Designing an antibody against the phosphocarrier protein HPr

HPr is a small bacterial phosphocarrier protein, and the binder here is an antibody Fv, a pair of heavy-chain and light-chain variable domains.

Target sequence: MYSKEVIVRNKTGIHARPATMFVKMASSFTSDISIEKDGKQANCKSLINILSMGITKDCKIKISADGFDEEKAVSELVKMVEAKFGEA

Starting antibody: VH: EVQLLESGGGLVQPGGSLRLSCAASGFTFSDYDMSWVRQAPGKGLEWVSSIRFKGGTKYYADSVKGRFTISRDNSKNTLYLQMNSLRAEDTAVYYCARAERTGIFHGRGLDVWGQGTTVTVSS VL: QAVLTQPASLSASPGASASLTCTLRSGLSVSNYIIYWYQQKPGSPPQYLLRYKSESNKQQGSGVPSRFSGSKDASANAGILLISGLQSEDEADYYCMITRRGGKVFGGGTKLTVL

Predicted structure:
């Protein structure tokens, strides 16, 4: 299992279009993938679960993956967050 | 009480085959990923293989890939390891182990171990 | 190069502390992995002791005394098992493990002697 922390810096956080983008990328990997904020965890392949996290700008999150492609899954999702999902 | 009991070990010649079984009780077997871990005499622990709780995804150490097949029968609460083309270096105690669950992750640390079954590969 | 390296042996006195290290090879960072620890006594299967990711993400195994604890030394790229108040029954082999790419990787183990 591989994990990395990242701070969410985009205006919207992980809601609406960013949440859809995040779940779609997570679902492209074979690994199980979770996101954690303040001890609360969610399945990154479930849009409902991601939306329930309430992840806003300046939240510190941990992305974890377990499987063959775990390192690539975490790296690409962290890159998406660091790129602010293509918004400001 | 959570229990794992291995069987099927024995003496076999190089090139031979054995099938190991692990009977599980005291927990919902179909909810847990399972692993085989071996230990050669006087040596450390070596992971051999793992299988996902639904049985669809299987992982193998490079040392056994193509020779060993892990499987499970969730209706019988039983884990299997089919070992073919056995070599002297496969001589070990083979442990059945249950992977801990935490949130969505089924393939984390091994929290319950069986007593092991001995496989000896010798001419 | 081995993925996890442990010293082969360590000795310590009763009542003292032992610090067992588990070093990840270069190219891997201990900060990205959960470190699992196991105890094995002669003639017995391994027993799960604890896991450590961070102070906010750790777990003690069922029935494992609190004198067993996990930590990390980032500068050494290592997981640490600390055993305080050593007792003669702590004499055993200790293994670290990580899960990686769907598999599990054990260290070579440390034989702890309590003299």
């Amino acid at each position: 299992m591989y994990s990395k922390e990242v701070i969410v810096r985009n205006k919207t956080g992980i809601h609406a279009r960013p949440a859809t983008m995040f779940v779609k990328m997570a679902s492209s990997f074979t690994s199980d993938i979770s996101i954690e904020k303040d001890g609360k965890q969610a399945n990154c392949k479930s849009l409902i679960n991601i939306l329930s996290m309430g992840i806003t700008k300046d939240c510190k999150i941990k992305i974890s993956a377990d499987g063959f492609d775990e390192e690539k899954a975490v790296s690409e999702l962290v890159k998406m967050v660091e790129a602010k999902f293509g918004e400001a | 009480e959570v229990q794992l009991l291995e069987s099927g070990g024995g003496l076999v010649q190089p090139g031979g085959s054995l099938r190991l079984s692990c009977a599980a009780s005291g927990f919902t077997f179909s909810d847990y990923d399972m692993s085989w871990v071996r230990q050669a005499p006087g040596k450390g622990l070596e992971w051999v293989s793992s299988i996902r709780f639904k049985g669809g995804t299987k992982y193998y150490a490079d040392s056994v890939k193509g020779r060993f097949t892990i499987s499970r029968d969730n209706s019988k609460n039983t884990l299997y390891l089919q070992m073919n083309s056995l070599r002297a270096e496969d001589t070990a105690v083979y442990y059945c182990a249950r992977a801990e669950r935490t949130g969505i992750f089924h393939g984390r640390g091994l929290d319950v171990w069986g007593q092991g079954t001995t496989v000896t590969v010798s001419s | 190069q081995a993925v996890l390296t442990q010293p082969a042996s360590l000795s310590a006195s009763p009542g003292a502390s032992a610090s067992l290290t588990c070093t990840l090879r270069s190219g891997l960072s201990v900060s990205n992995y959960i470190i699992y620890w196991y105890q094995q006594k002669p003639g017995s299967p391994p027993q799960y002791l604890l896991r450590y990711k961070s102070e906010s993400n750790k777990q003690q195994g069922s029935g494992v005394p609190s004198r067993f604890s996990g930590s990390k030394d980032a500068s050494a790229n290592a997981g640490i098992l600390l055993i305080s108040g050593l007792q003669s029954e702590d004499e055993a082999d200790y293994y670290c493990m990580i899960t990686r790419r769907g598999g599990k990787v054990f260290g070579g183990g440390t034989k702890l002697t309590v003299l």

Residues are numbered sequentially along each chain. The site on HPr takes in the N-terminal M1, strand residues including S3, D32, S34, K62 and D66, and the helix residues E70 and E71. Each round makes one substitution in the baseline, the best design so far. All structures and binding changes are computed predictions, with no measurement to confirm them.

1. R to H at light-chain position 100, in CDR-L3, ranks far worse. Arginine forms a salt bridge with HPr's E71, while the shorter, mostly neutral histidine only grazes E70 and E71. Light-chain N32 also loses its hydrogen bonds to target S3, and light-chain Y33 its packing on target Y2, so the cost may reach beyond the bridge.

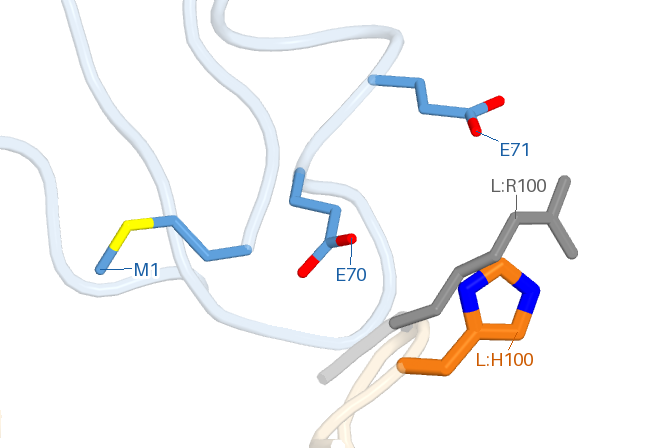
Light-chain R (gray) to H (orange) at position 100, with HPr's M1, E70 and E71 in blue. The close-ups each come from a single predicted structure, whose polar contacts are dashed; the discussion ignores those that don't recur across predictions.

2. R to I at heavy-chain position 108, in CDR-H3, ranks better and becomes the baseline. Arginine rests against HPr's M1, whereas isoleucine fits against both M1 and D66. A compact hydrophobic side chain plausibly suits the methionine, enough to outweigh a lost hydrogen bond from light-chain T99 to its backbone.

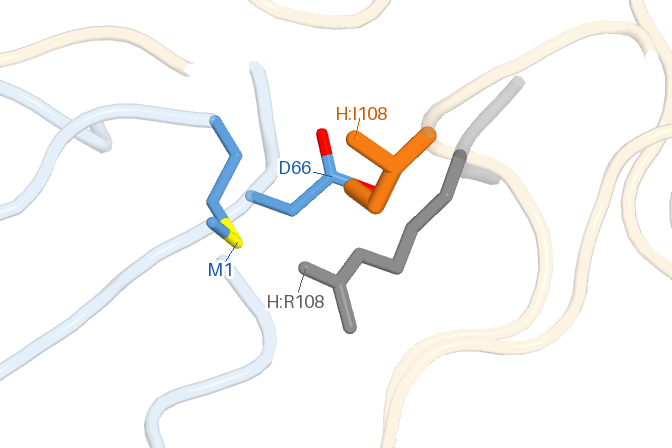
Heavy-chain R to I at position 108, with HPr's M1 and D66.

3. With K to D at light-chain position 53, in CDR-L2, computed binding goes up, and the substitution is kept. Lysine only brushes HPr's S3 and K62, but aspartate forms a salt bridge with K62. Turning like charges into an attractive pair probably explains the gain, which comes despite light-chain Y33 losing its hydrogen bond to target E71.

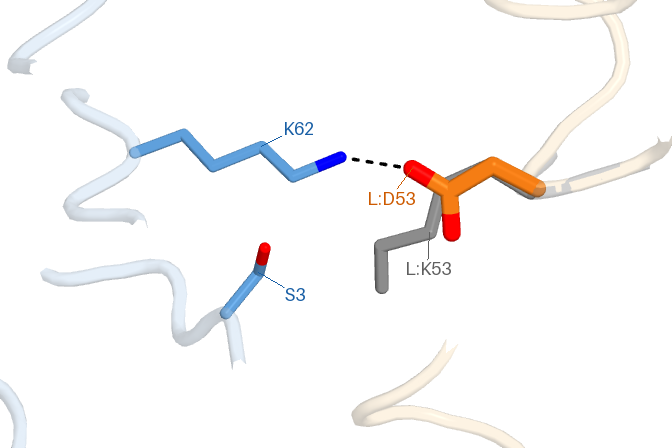
Light-chain K to D at position 53, with HPr's S3 and K62.

4. G to E at light-chain position 102, in CDR-L3, is computed to be strongly unfavorable. Glycine lies at the edge of HPr's G67 and E70. Glutamate finds no lasting contact, and heavy-chain R52 loses a salt bridge to target D66. The loop may need glycine's small size or flexibility, or the acidic surface may repel the new charge.

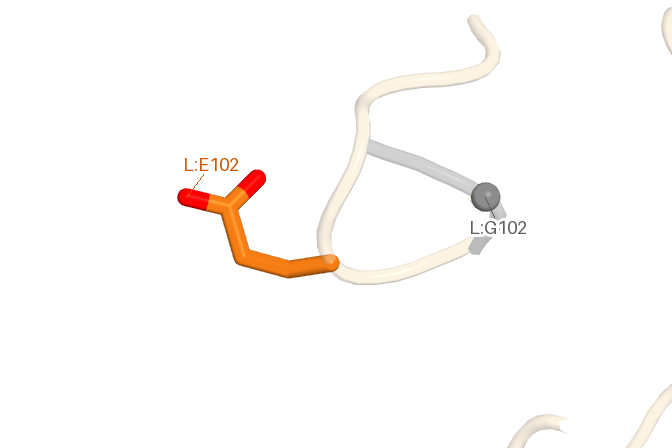
Light-chain G to E at position 102, with the old antibody laid onto the new pose.

5. D to S at light-chain position 53 ranks about the same, so aspartate stays. Serine gives up the salt bridge and hardly reaches HPr's K62. This suggests that round 3 owes more to removing lysine than to creating the bridge.

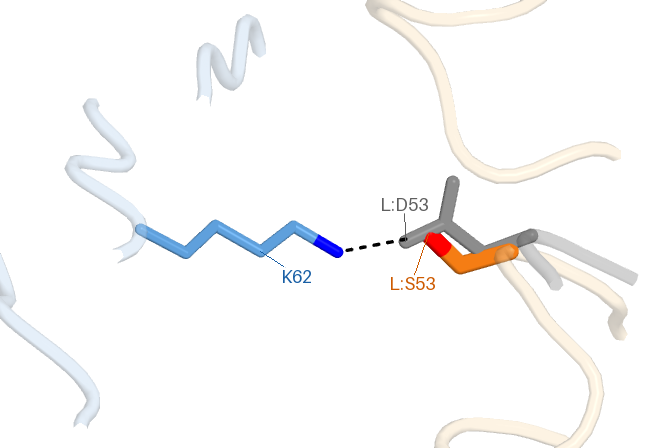
Light-chain D to S at position 53, with HPr's K62.

6. I to G at heavy-chain position 104, in CDR-H3, leaves computed binding about level and is not kept. Isoleucine's packing against HPr's S34 and N43 gives way to a backbone hydrogen bond with Q41. Either the two roughly balance or the side chain contributes little.

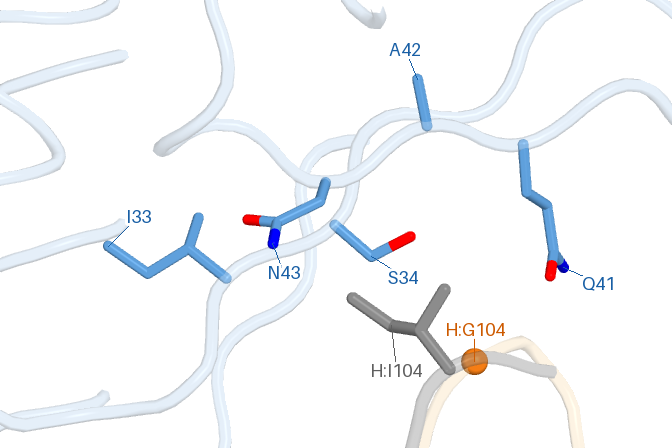
Heavy-chain I to G at position 104, with HPr's S34, Q41 and N43.

7. R to K at light-chain position 100 roughly ties with the baseline, which stands. Lysine preserves the salt bridge to HPr's E71, so either long, positive side chain seems to serve. New packing by heavy-chain I104 on target I33 and by light-chain R101 on target E70 brings no clear benefit.

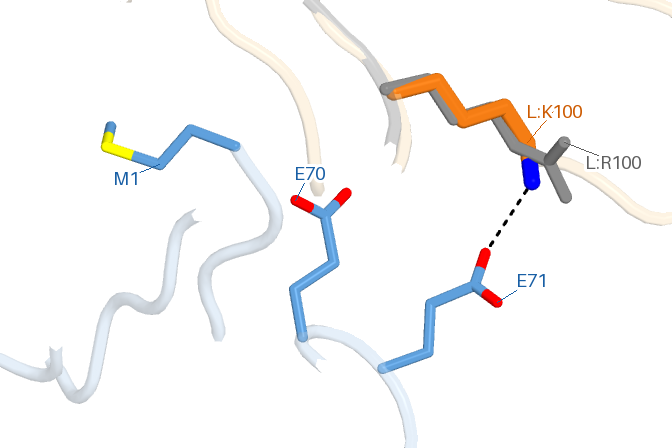
Light-chain R to K at position 100, with HPr's M1, E70 and E71.

8. After R to N at light-chain position 101, in CDR-L3, the ranking hardly moves, and arginine remains. Asparagine keeps the backbone hydrogen bond to HPr's E70 but drops the salt bridge to E71. The bridges from light-chain R100 to target E71 and heavy-chain R52 to target D66 also disappear. Broken bridges alone therefore seem unlikely to explain rounds 1 and 4.

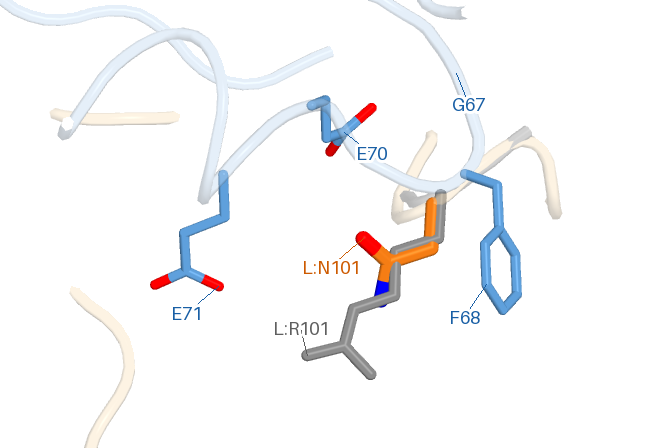
Light-chain R to N at position 101, with HPr's G67, F68, E70 and E71.

9. T to F at light-chain position 99, in CDR-L3, sends computed binding sharply down. Threonine's backbone hydrogen-bonds to the backbone of HPr's M1. The phenylalanine variant cannot be placed reliably on the target, so its contacts are unknown, though the large ring may crowd this close approach.

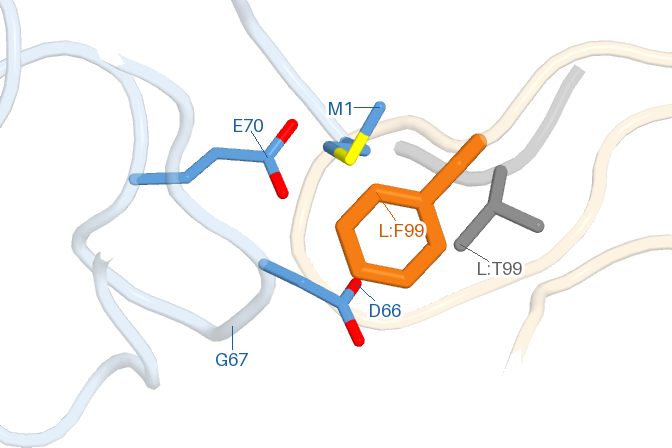
Light-chain T to F at position 99, laid onto the earlier pose, with HPr's M1, D66, G67 and E70.

10. R to W at light-chain position 101 ranks lower. Tryptophan retains the backbone hydrogen bond to HPr's E70 and trades the salt bridge for packing on E70 and E71 and a hydrogen bond to E71. Heavy-chain I104 gains packing on target I33, and light-chain Y33 a hydrogen bond to target E71. These contacts do not explain the drop. Since neutral asparagine is tolerated, a bulky ring may simply suit this acidic patch poorly.

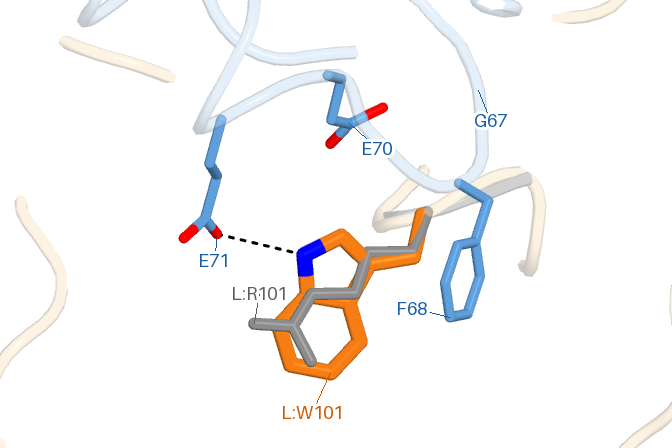
Light-chain R to W at position 101, with HPr's G67, F68, E70 and E71.

11. R to K at heavy-chain position 52, in CDR-H2, is computed to be about neutral, leaving the baseline in place. Both side chains form salt bridges with HPr's D32 and D66, so lysine's positive charge appears to do the same job.

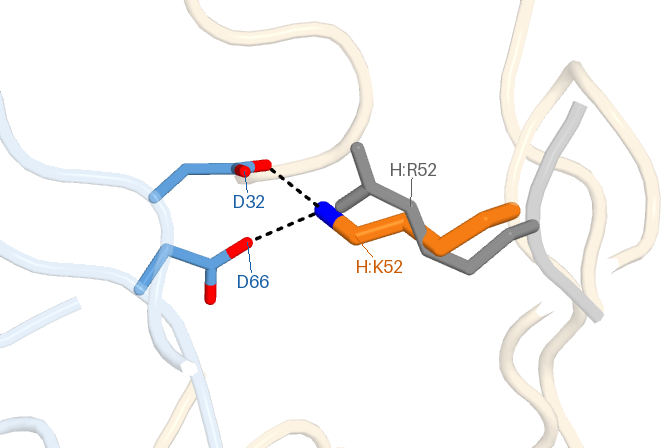
Heavy-chain R to K at position 52, with HPr's D32 and D66.

12. I to Q at heavy-chain position 104 ranks much the same and is set aside. Glutamine still lies against HPr's S34, exchanges N43 for A42 and adds a backbone hydrogen bond to Q41. Together with glycine, this points to a permissive position.

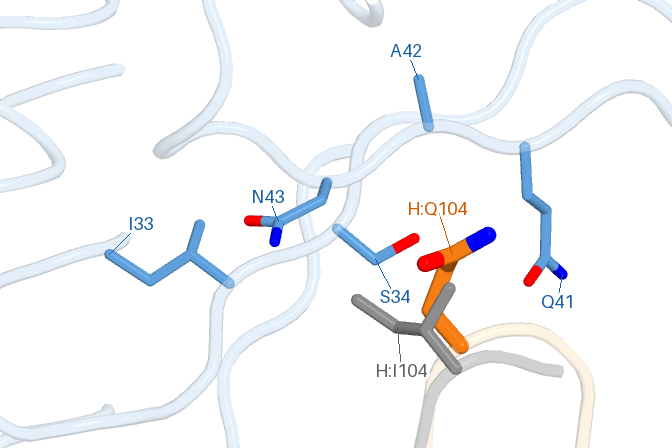
Heavy-chain I to Q at position 104, with HPr's S34, Q41, A42 and N43.

13. S to T at light-chain position 31, in CDR-L1, makes little difference to computed binding, and serine stays. Both residues merely skim HPr's S3, so the extra methyl group probably has nothing to engage.

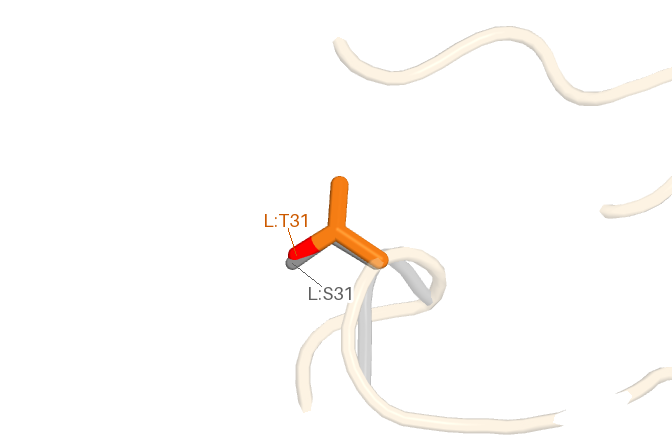
Light-chain S to T at position 31.

14. With I to Y at heavy-chain position 108, the ranking holds about steady, and isoleucine is retained. Tyrosine packs against HPr's M1 but no longer D66. Light-chain T99 regains its hydrogen bond to that methionine's backbone, while light-chain Y33 and I34 lose their packing on the same residue, changes that may cancel.

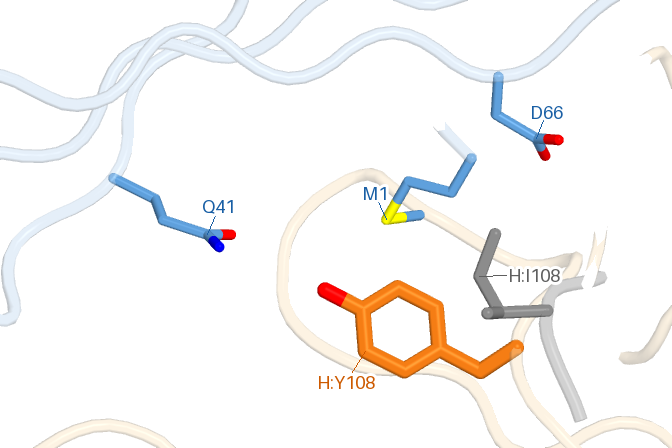
Heavy-chain I to Y at position 108, with HPr's M1, Q41 and D66.

15. T to S at light-chain position 99 ranks about level and is not adopted. Serine preserves the backbone pairing with HPr's M1. Set beside phenylalanine, this suggests that small size matters more than threonine's methyl group.

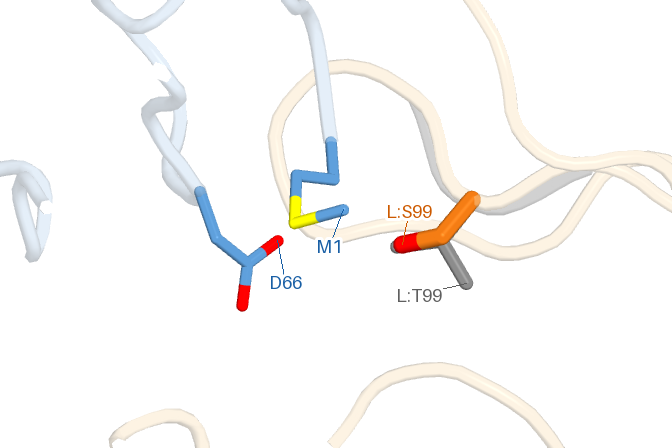
Light-chain T to S at position 99, with HPr's M1 and D66.

The best design is the baseline from round 3, combining R to I at heavy-chain position 108 with K to D at light-chain position 53. It ranks far better than the start, and its interface is predicted with confidence.

Final antibody: VH: EVQLLESGGGLVQPGGSLRLSCAASGFTFSDYDMSWVRQAPGKGLEWVSSIRFKGGTKYYADSVKGRFTISRDNSKNTLYLQMNSLRAEDTAVYYCARAERTGIFHGIGLDVWGQGTTVTVSS VL: QAVLTQPASLSASPGASASLTCTLRSGLSVSNYIIYWYQQKPGSPPQYLLRYDSESNKQQGSGVPSRFSGSKDASANAGILLISGLQSEDEADYYCMITRRGGKVFGGGTKLTVL

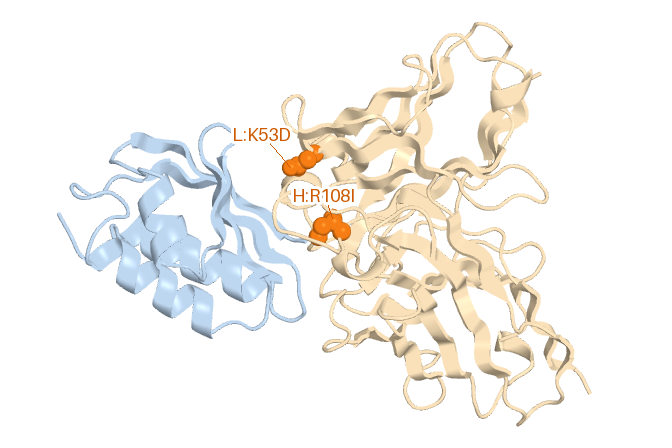
The final complex, with HPr in pale blue, the antibody in pale orange and the substituted side chains as orange spheres.

The predictions favor a binder that surrounds HPr's M1 with hydrophobic side chains, here heavy-chain F105 and I108 and light-chain Y33 and I34. Tyrosine serves about as well as isoleucine at heavy-chain 108. Heavy-chain F105 also spans the neighboring strands, and light-chain N32 pairs with the backbone of target S3, although neither is tested by substitution. Light-chain 99 pairs with the backbone of target M1 and favors a small residue, threonine or serine.

Around this core, arginine or lysine fits at heavy-chain 52 and light-chain 100, facing acidic target residues, while aspartate or serine suits light-chain 53, facing target K62. Heavy-chain 104 accepts varied side chains, and light-chain 101 takes arginine or asparagine. On the light chain, the predictions argue against lysine at 53, phenylalanine at 99, histidine at 100, tryptophan at 101 and glutamate in place of glycine at 102.